Interviewer: What is the target, and where does the antibody sit?

Designer: It is a DUF503 domain-containing protein from a Clostridia bacterium. The binder, an antibody Fv, faces a mostly helical site with adjoining loops, where basic side chains lie beside aromatic ones. Every structure and outcome here is a computed prediction, not a laboratory measurement.

Interviewer: The target sequence is: MNSLRPGEKKKNMLVGTCFLTLYIHSSISLKDKRRVVQGLCHRLRKRFPVCVAEIDYQEYWQKAGLGVAYLSNESSQIYRVLQQVVNYVDCSADVEIVDFFIEIL

The starting antibody is: VH: QVQLQESGAGLVKPSETLSLTCGVAGGSDGSYFSSWIRQPPGKGLEWIGEIDWDGATIYNPSLKSRVTISVDTSKSQFSLKLSSVTAADTAVYYCARDDLELGESSKQEYWGQGTLVTVSS VL: DIQMTQSPSILSASVGDRVTITCRASQSVLGRLAWYQQKPGKAPTLVIYDTSNLQSGVPSRFSGTESGTEFTLTISSLQPDDFATYYCQQVRGHSDTFGQGTKLEIK

A model of the two together, with the target as the first chain:
Amino acid sequence: MNSLRPGEKKKNMLVGTCFLTLYIHSSISLKDKRRVVQGLCHRLRKRFPVCVAEIDYQEYWQKAGLGVAYLSNESSQIYRVLQQVVNYVDCSADVEIVDFFIEIL
Amino acid sequence: QVQLQESGAGLVKPSETLSLTCGVAGGSDGSYFSSWIRQPPGKGLEWIGEIDWDGATIYNPSLKSRVTISVDTSKSQFSLKLSSVTAADTAVYYCARDDLELGESSKQEYWGQGTLVTVSS
Amino acid sequence: DIQMTQSPSILSASVGDRVTITCRASQSVLGRLAWYQQKPGKAPTLVIYDTSNLQSGVPSRFSGTESGTEFTLTISSLQPDDFATYYCQQVRGHSDTFGQGTKLEIK
Repeated sequence: MNSLRPGEKKKNMLVGTCFLTLYIHSSISLKDKRRVVQGLCHRLRKRFPVCVAEIDYQEYWQKAGLGVAYLSNESSQIYRVLQQVVNYVDCSADVEIVDFFIEIL
Repeated sequence: QVQLQESGAGLVKPSETLSLTCGVAGGSDGSYFSSWIRQPPGKGLEWIGEIDWDGATIYNPSLKSRVTISVDTSKSQFSLKLSSVTAADTAVYYCARDDLELGESSKQEYWGQGTLVTVSS
Repeated sequence: DIQMTQSPSILSASVGDRVTITCRASQSVLGRLAWYQQKPGKAPTLVIYDTSNLQSGVPSRFSGTESGTEFTLTISSLQPDDFATYYCQQVRGHSDTFGQGTKLEIK
């Protein structure tokens, strides 16, 4: 079954991703970290039109890798939305951003 | 169908703590957010804050220093405490709930009837 | 945080009229905007979420649109049950900010 022919692409379909490395200074156990990170993920899904999950550092007490994805037909909109996600997380008192990067796949 | 009911004292003295509980009937065991909203008599709606089922909170910045919202999932209840109240805190207080659906934004889908809390000496 | 400016404050109209109510956000809300209806002495009820999605049970005469940071609630043919106060709410920011309300009353 061929949904697309060779060389054929969906016009104007772009996927952007943002990877955030987070530090949770108040956490003293995996349970503490999971509560903070899951709460943040829940708020991101609810407040932004994005998909989000913890994708790295699951075993760390004070570190989390967060993946965020956004679908759009314009690259400028992807950067704008994902930067707003980064700014939202940066203003959250529960976590500190150690590093992040945004890319379009 | 979800039903919400506020309960607590309707009269609170200045400088004391306003305390309300919201009982939830018929809600799912899945993902949800619980909120408190208030409305001074004759005025508009003011969002106070929210809590998820795991106890993570966010609060209106103008009230954050005085607000505590908590959840007791075993009793299907969540609560509001607002400390150091003044006459400006007199309002109808509503609890509200949003059962999350995939890909949809936050909203207040279900509301309690509201309860008037008067701050008076 | 994100401020919502709602207009008009009061709107007088007759049954059958097409009416519009506007909210303007101080910054982008990414379509995370809801509309509520409130009758005197009652709790608000959800009308529209995510700018344009009708809540279950809401009549199709209600619709929502956006242009930039400006959001519009439209009632295409006003019915007696529609006279109420309407609030918009943004749910994108760090708090859920309501507009000041629009009282829709019989002329």

How are residues named?

Designer: HC and LC mark the antibody's heavy and light chains. Numbering runs sequentially along each chain, without an antibody numbering scheme. Each variant is compared with the baseline, the best design up to that point.

Interviewer: The first variant combines LC R92T and G93L in CDR-L3. LC Arg92 rests against target Phe48 and hydrogen-bonds to target Gln84, while the LC Gly93 backbone bonds to target Arg47. What happens?

Designer: It scores far below the starting design, and no reliable binding arrangement emerges. Losing the arginine's contacts or crowding the glycine's position could each be responsible, but the pair does not separate them.

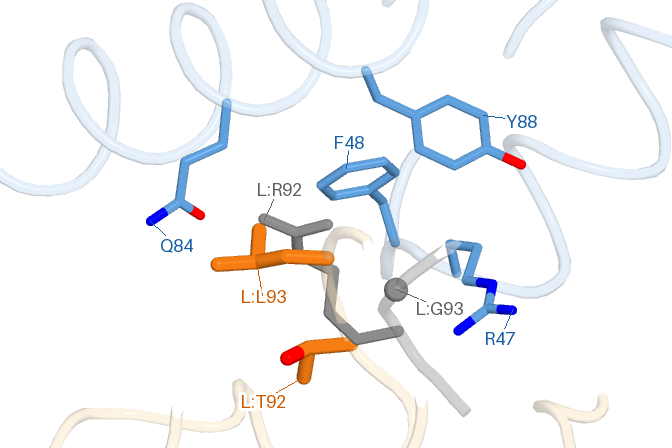
LC R92T and G93L near target Arg47, Phe48, Gln84 and Tyr88, with old side chains gray, new ones orange and target residues blue. The close-ups each come from a single predicted structure, whose polar contacts are dashed; the text counts only contacts that most of the models share.

Interviewer: In CDR-L1, LC Arg32 hydrogen-bonds to the backbone of target Phe48 and lies against target Pro49. How does LC R32F fare?

Designer: It is strongly disfavored by the calculation, which cannot place the antibody with confidence. Phenylalanine offers bulk, but its side chain cannot donate that hydrogen bond, which probably matters here.

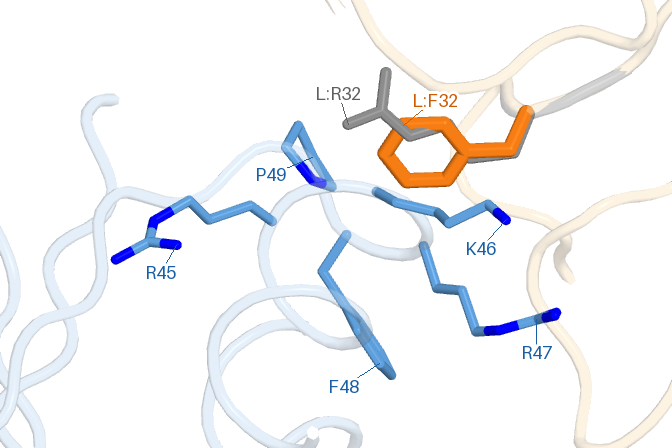
LC R32F laid onto the baseline's pose, beside target Arg45 through Pro49.

Interviewer: LC Ser28, in the same loop, only grazes target Gln84. What about LC S28T?

Designer: Predicted affinity is essentially unchanged, so the baseline stays. Threonine grazes the same residue. Elsewhere, LC Asp96 gains a salt bridge to target Lys46, while HC Ser106 loses its backbone bond to that lysine and LC His94 leaves target Cys91. This peripheral position seems to tolerate a conservative change.

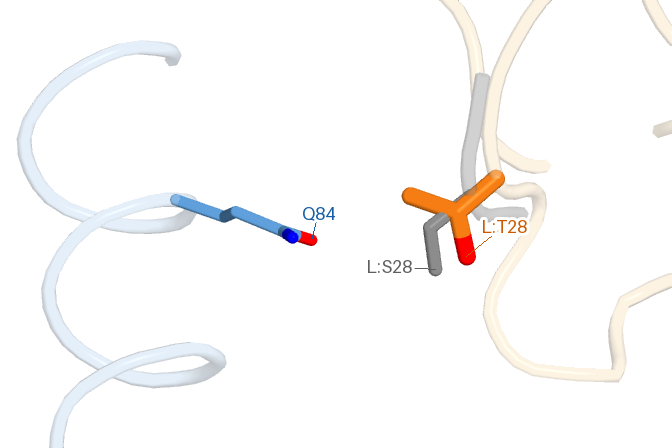
LC S28T beside target Gln84.

Interviewer: Take HC A56S with K107D. HC Ala56, in CDR-H2, brushes target Gly39 and Arg43, and HC Lys107, in CDR-H3, has no consistent contact.

Designer: Predicted affinity increases, and both changes enter the baseline. The antibody shifts, with HC Ser56 hydrogen-bonding to the backbone of target Ala93 and HC Asp107 to target His42. CDR-H1 gains contacts with target Lys31, Arg35 and Gly39, though HC Glu50 loses its salt bridge to target Lys46. Both the new hydroxyl and the charge reversal near a basic surface may help, so neither gets sole credit.

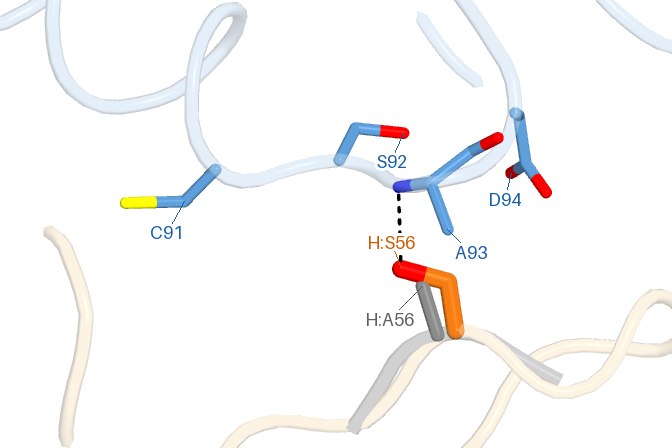
HC A56S near target Cys91 through Asp94, with the old binder laid onto the new pose.

Interviewer: The backbone of HC Gly30, in CDR-H1, now hydrogen-bonds to target Arg35. What does HC G30I do?

Designer: That variant is far inferior by the score and has no dependable pose. The loop may need a backbone shape that glycine adopts easily and branched isoleucine resists.

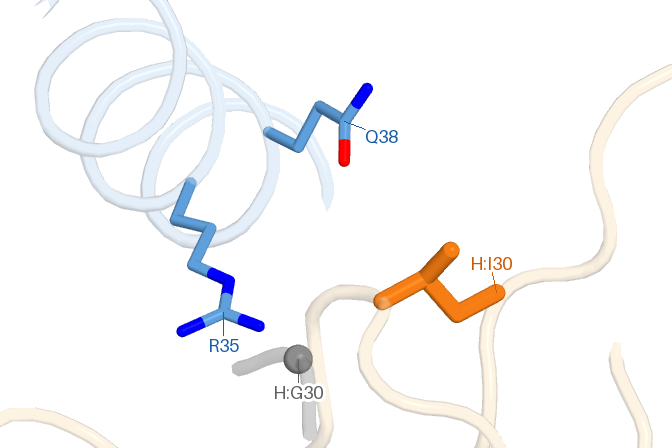
HC G30I near target Arg35 and Gln38.

Interviewer: And HC D52K with L102D? HC Asp52, in CDR-H2, sits near the like-charged target Asp94, while HC Leu102, in CDR-H3, leans on target Lys31 and Arg35.

Designer: Predicted affinity decreases sharply, and the antibody's placement becomes uncertain. Both new charges look complementary to those neighbors, so simple charge pairing does not explain it. Lost leucine packing or a poor fit for the long lysine might.

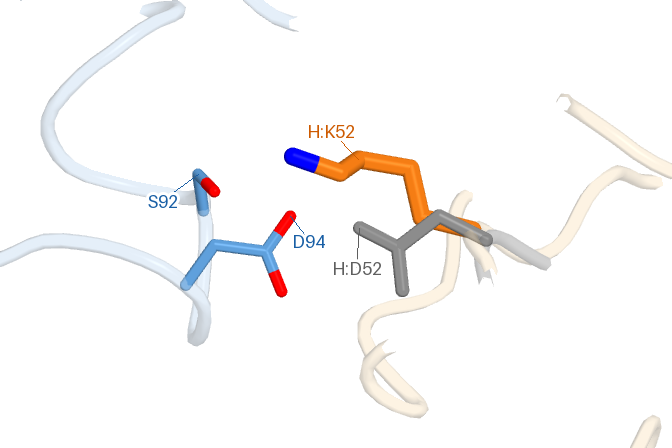
HC D52K laid onto the baseline's pose, near target Ser92 and Asp94.

Interviewer: HC Asp54, also in CDR-H2, lies close to target Asp94 too. How does HC D54G compare?

Designer: It scores above the baseline and is carried forward. Glycine makes no lasting contact, but the pose moves again. HC Glu50 regains target Lys46, HC Trp53 meets target Gln38, and the HC Ser56 backbone bonds to target Arg43, while the recent CDR-H1 gains are lost. Removing repulsion between the aspartates probably lets the loop settle differently.

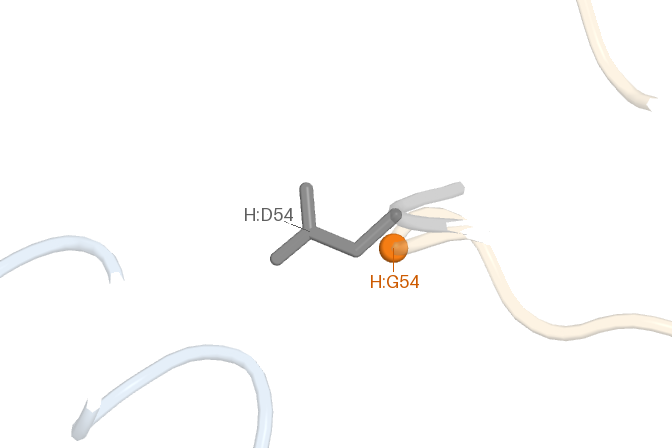
HC D54G, with the old binder laid onto the new pose and no target residue close enough to draw.

Interviewer: What about HC S56R with I58M? HC Ser56 hydrogen-bonds to target Arg43 and Asp94, and nearby HC Ile58 presses against that same arginine.

Designer: The calculation heavily disfavors the pair. HC Arg56 keeps the backbone bond and touches target Asp94, but the serine's side-chain bonds are gone. HC Met58 lies against target Arg47 and Tyr88 instead. HC Asp52 gains a salt bridge to target Arg43, apparently too little compensation. Either change could be at fault.

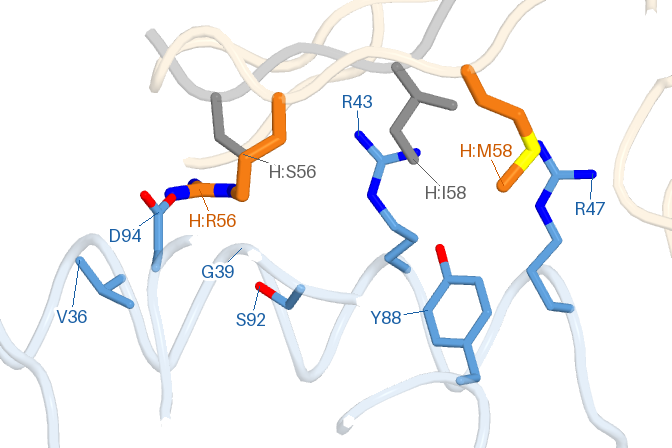
HC S56R and I58M among target residues including Arg43, Arg47, Tyr88 and Asp94.

Interviewer: LC Arg32 now bonds to the backbones of target Arg45 and Phe48 and fits against target Arg47 through Pro49. What comes of LC R32Y?

Designer: It scores far below the baseline, without a convincing pose. Tyrosine can donate a hydrogen bond, but one hydroxyl on a rigid ring probably cannot reproduce arginine's reach to both backbone sites.

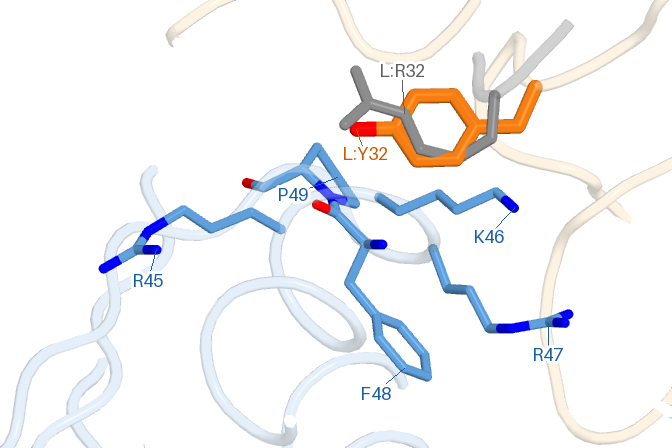
LC R32Y beside target Arg45 through Pro49.

Interviewer: How about HC L102D alone? In this baseline, HC Leu102 has no persistent target contact.

Designer: It scores about level and is not kept. Aspartate finds no stable partner either. That casts suspicion on HC D52K in the earlier pair, though the leucine did touch the target in that pose.

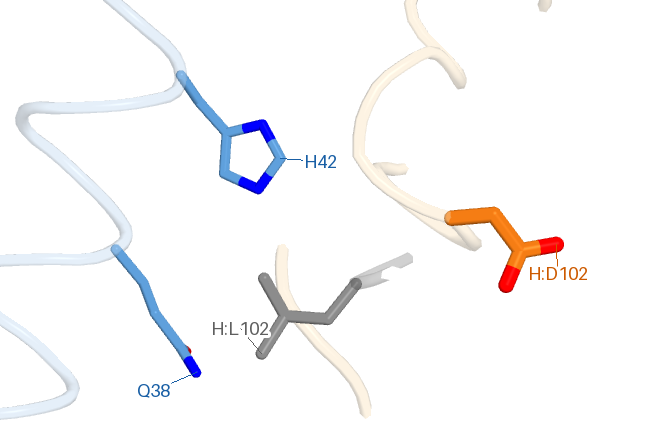
HC L102D with target Gln38 and His42.

Interviewer: LC Arg92 still contacts target Phe48 and Gln84. What follows from LC R92P?

Designer: A large decrease in predicted affinity, with no trustworthy placement. Proline removes the long, hydrogen-bonding side chain and constrains the backbone. Together with the earlier threonine variant, this suggests the arginine's contacts matter.

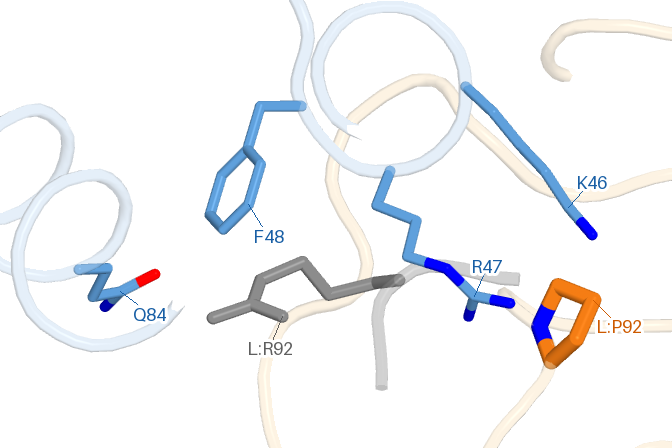
LC R92P laid onto the baseline's pose, near target Lys46, Arg47, Phe48 and Gln84.

Interviewer: Consider HC I51M with S56D. HC Ile51 hardly reaches target Arg43, while HC Ser56 bonds to both that residue and target Asp94.

Designer: The variant is inferior by the score. HC Met51 remains marginal. HC Asp56 keeps the backbone bond and adds a hydrogen bond to target Ser92, but loses the hydroxyl's bonds and puts negative charge beside target Asp94. That is a plausible cause, although methionine may contribute.

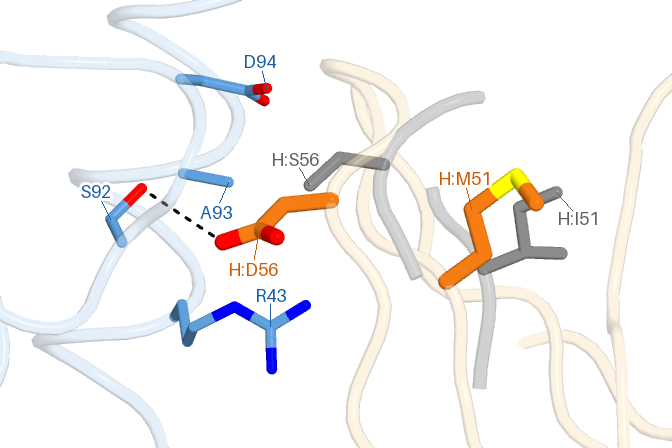
HC I51M and S56D near target Arg43, Ser92, Ala93 and Asp94.

Interviewer: And HC S56E alone, replacing the same serine between target Arg43 and Asp94?

Designer: Predicted affinity decreases greatly. In a shifted pose, glutamate bonds to the backbone of target Ala93, but merely rests on target Arg43 and brings like charge near target Asp94. HC Glu50 also loses its salt bridge to target Arg43. Between opposite charges, a small neutral hydroxyl seems the better fit.

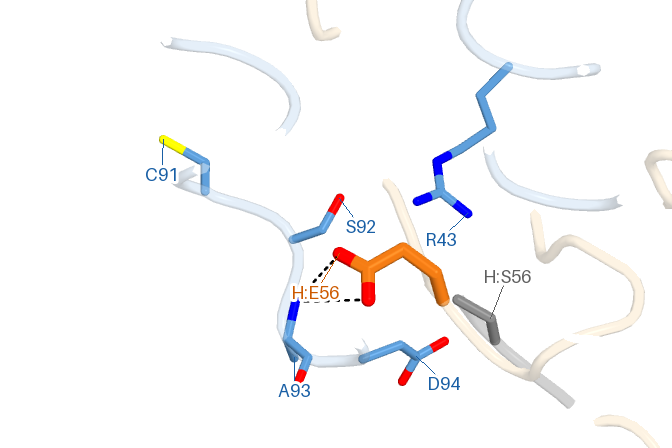
HC S56E near target Arg43 and Cys91 through Asp94.

Interviewer: LC R32V replaces the arginine that holds the target backbone at Arg45 and Phe48. Where does it land?

Designer: It scores far below the baseline, with the complex poorly defined. Valine is short and nonpolar, so it presumably cannot supply those bonds. Neither it nor the aromatic replacements stand in for arginine.

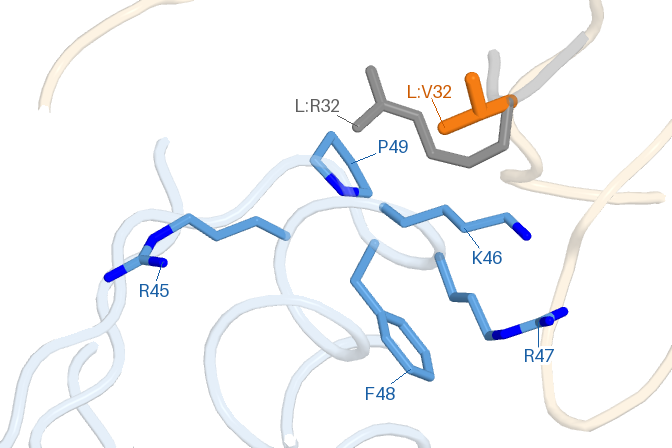
LC R32V laid onto the baseline's pose, beside target Arg45 through Pro49.

Interviewer: LC Ser95, in CDR-L3, lightly touches target Arg47. What does LC S95T do?

Designer: The calculation has no clear preference, so serine stays. Threonine makes the same glancing contact, with minor packing differences in CDR-H2. Its extra methyl group apparently adds little.

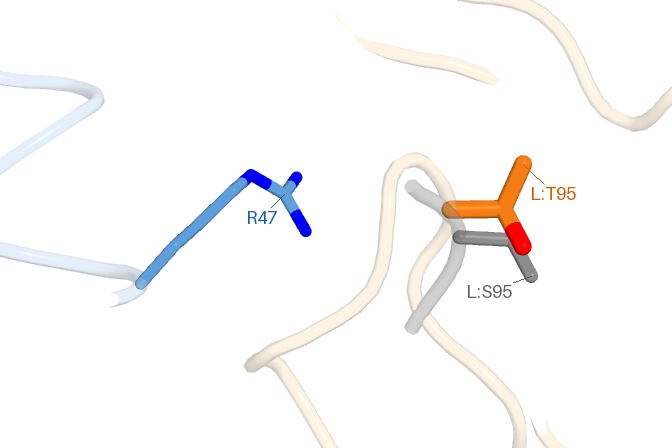
LC S95T beside target Arg47.

Interviewer: HC Phe33, in CDR-H1, lies across target Gly39, His42 and Arg43. How does HC F33I fare?

Designer: It is favored by the calculation and becomes the baseline. Isoleucine keeps the contacts with target His42 and Arg43, while both it and HC Trp53 are now off target Gly39. HC Ser31 gains a hydrogen bond to target His42, and HC Glu50 gains packing against target Arg43. The smaller hydrophobic side chain may let its neighbors approach more closely.

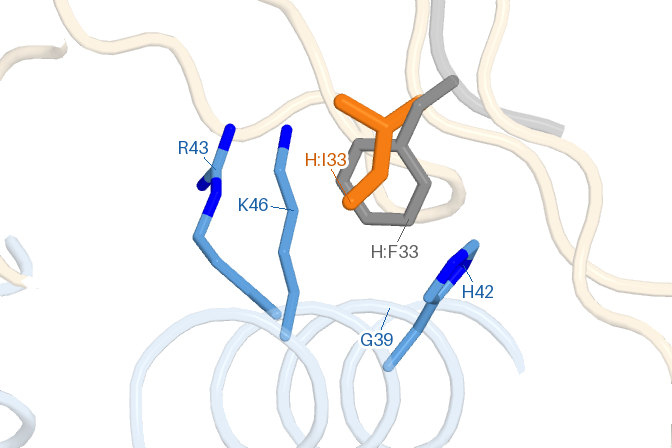
HC F33I near target Gly39, His42, Arg43 and Lys46.

Interviewer: Which design is best overall?

Designer: The one carrying HC F33I, D54G, A56S and K107D, with LC unchanged. It scores far above the start, and its predicted interface is confident. Its sequence is: VH: QVQLQESGAGLVKPSETLSLTCGVAGGSDGSYISSWIRQPPGKGLEWIGEIDWGGSTIYNPSLKSRVTISVDTSKSQFSLKLSSVTAADTAVYYCARDDLELGESSDQEYWGQGTLVTVSS VL: DIQMTQSPSILSASVGDRVTITCRASQSVLGRLAWYQQKPGKAPTLVIYDTSNLQSGVPSRFSGTESGTEFTLTISSLQPDDFATYYCQQVRGHSDTFGQGTKLEIK

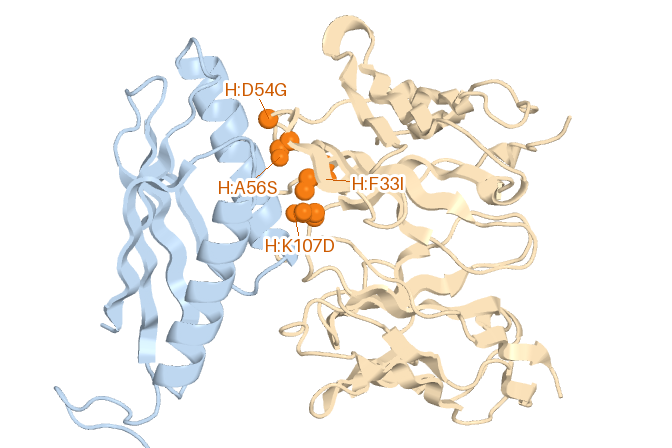
The whole final complex, with the target pale blue, the binder pale orange and side chains that differ from the start as orange spheres.

Interviewer: What does this target want from a binder?

Designer: The predictions favor arginine at LC 32, to bond with the target backbone at Arg45 and Phe48, and at LC 92, to reach target Phe48 and Gln84. They also favor acids facing the target's basic Arg43, Lys46 and Arg47. HC Glu50, HC Asp52 and LC Asp96 supply those salt bridges, though none is varied alone.

Around target His42 and Arg43, the preferred design has a compact hydrophobic residue at HC 33 and the jointly introduced HC Ser56 and Asp107. It also has glycine at HC 30, HC 54 and LC 93.

The predictions argue against replacing either LC arginine, putting a long or charged side chain at HC 56, or adding bulk at HC 30. Negative charge needs careful placement even on this basic site, since acids at HC 54 and 56 are disfavored, probably because they face target Asp94.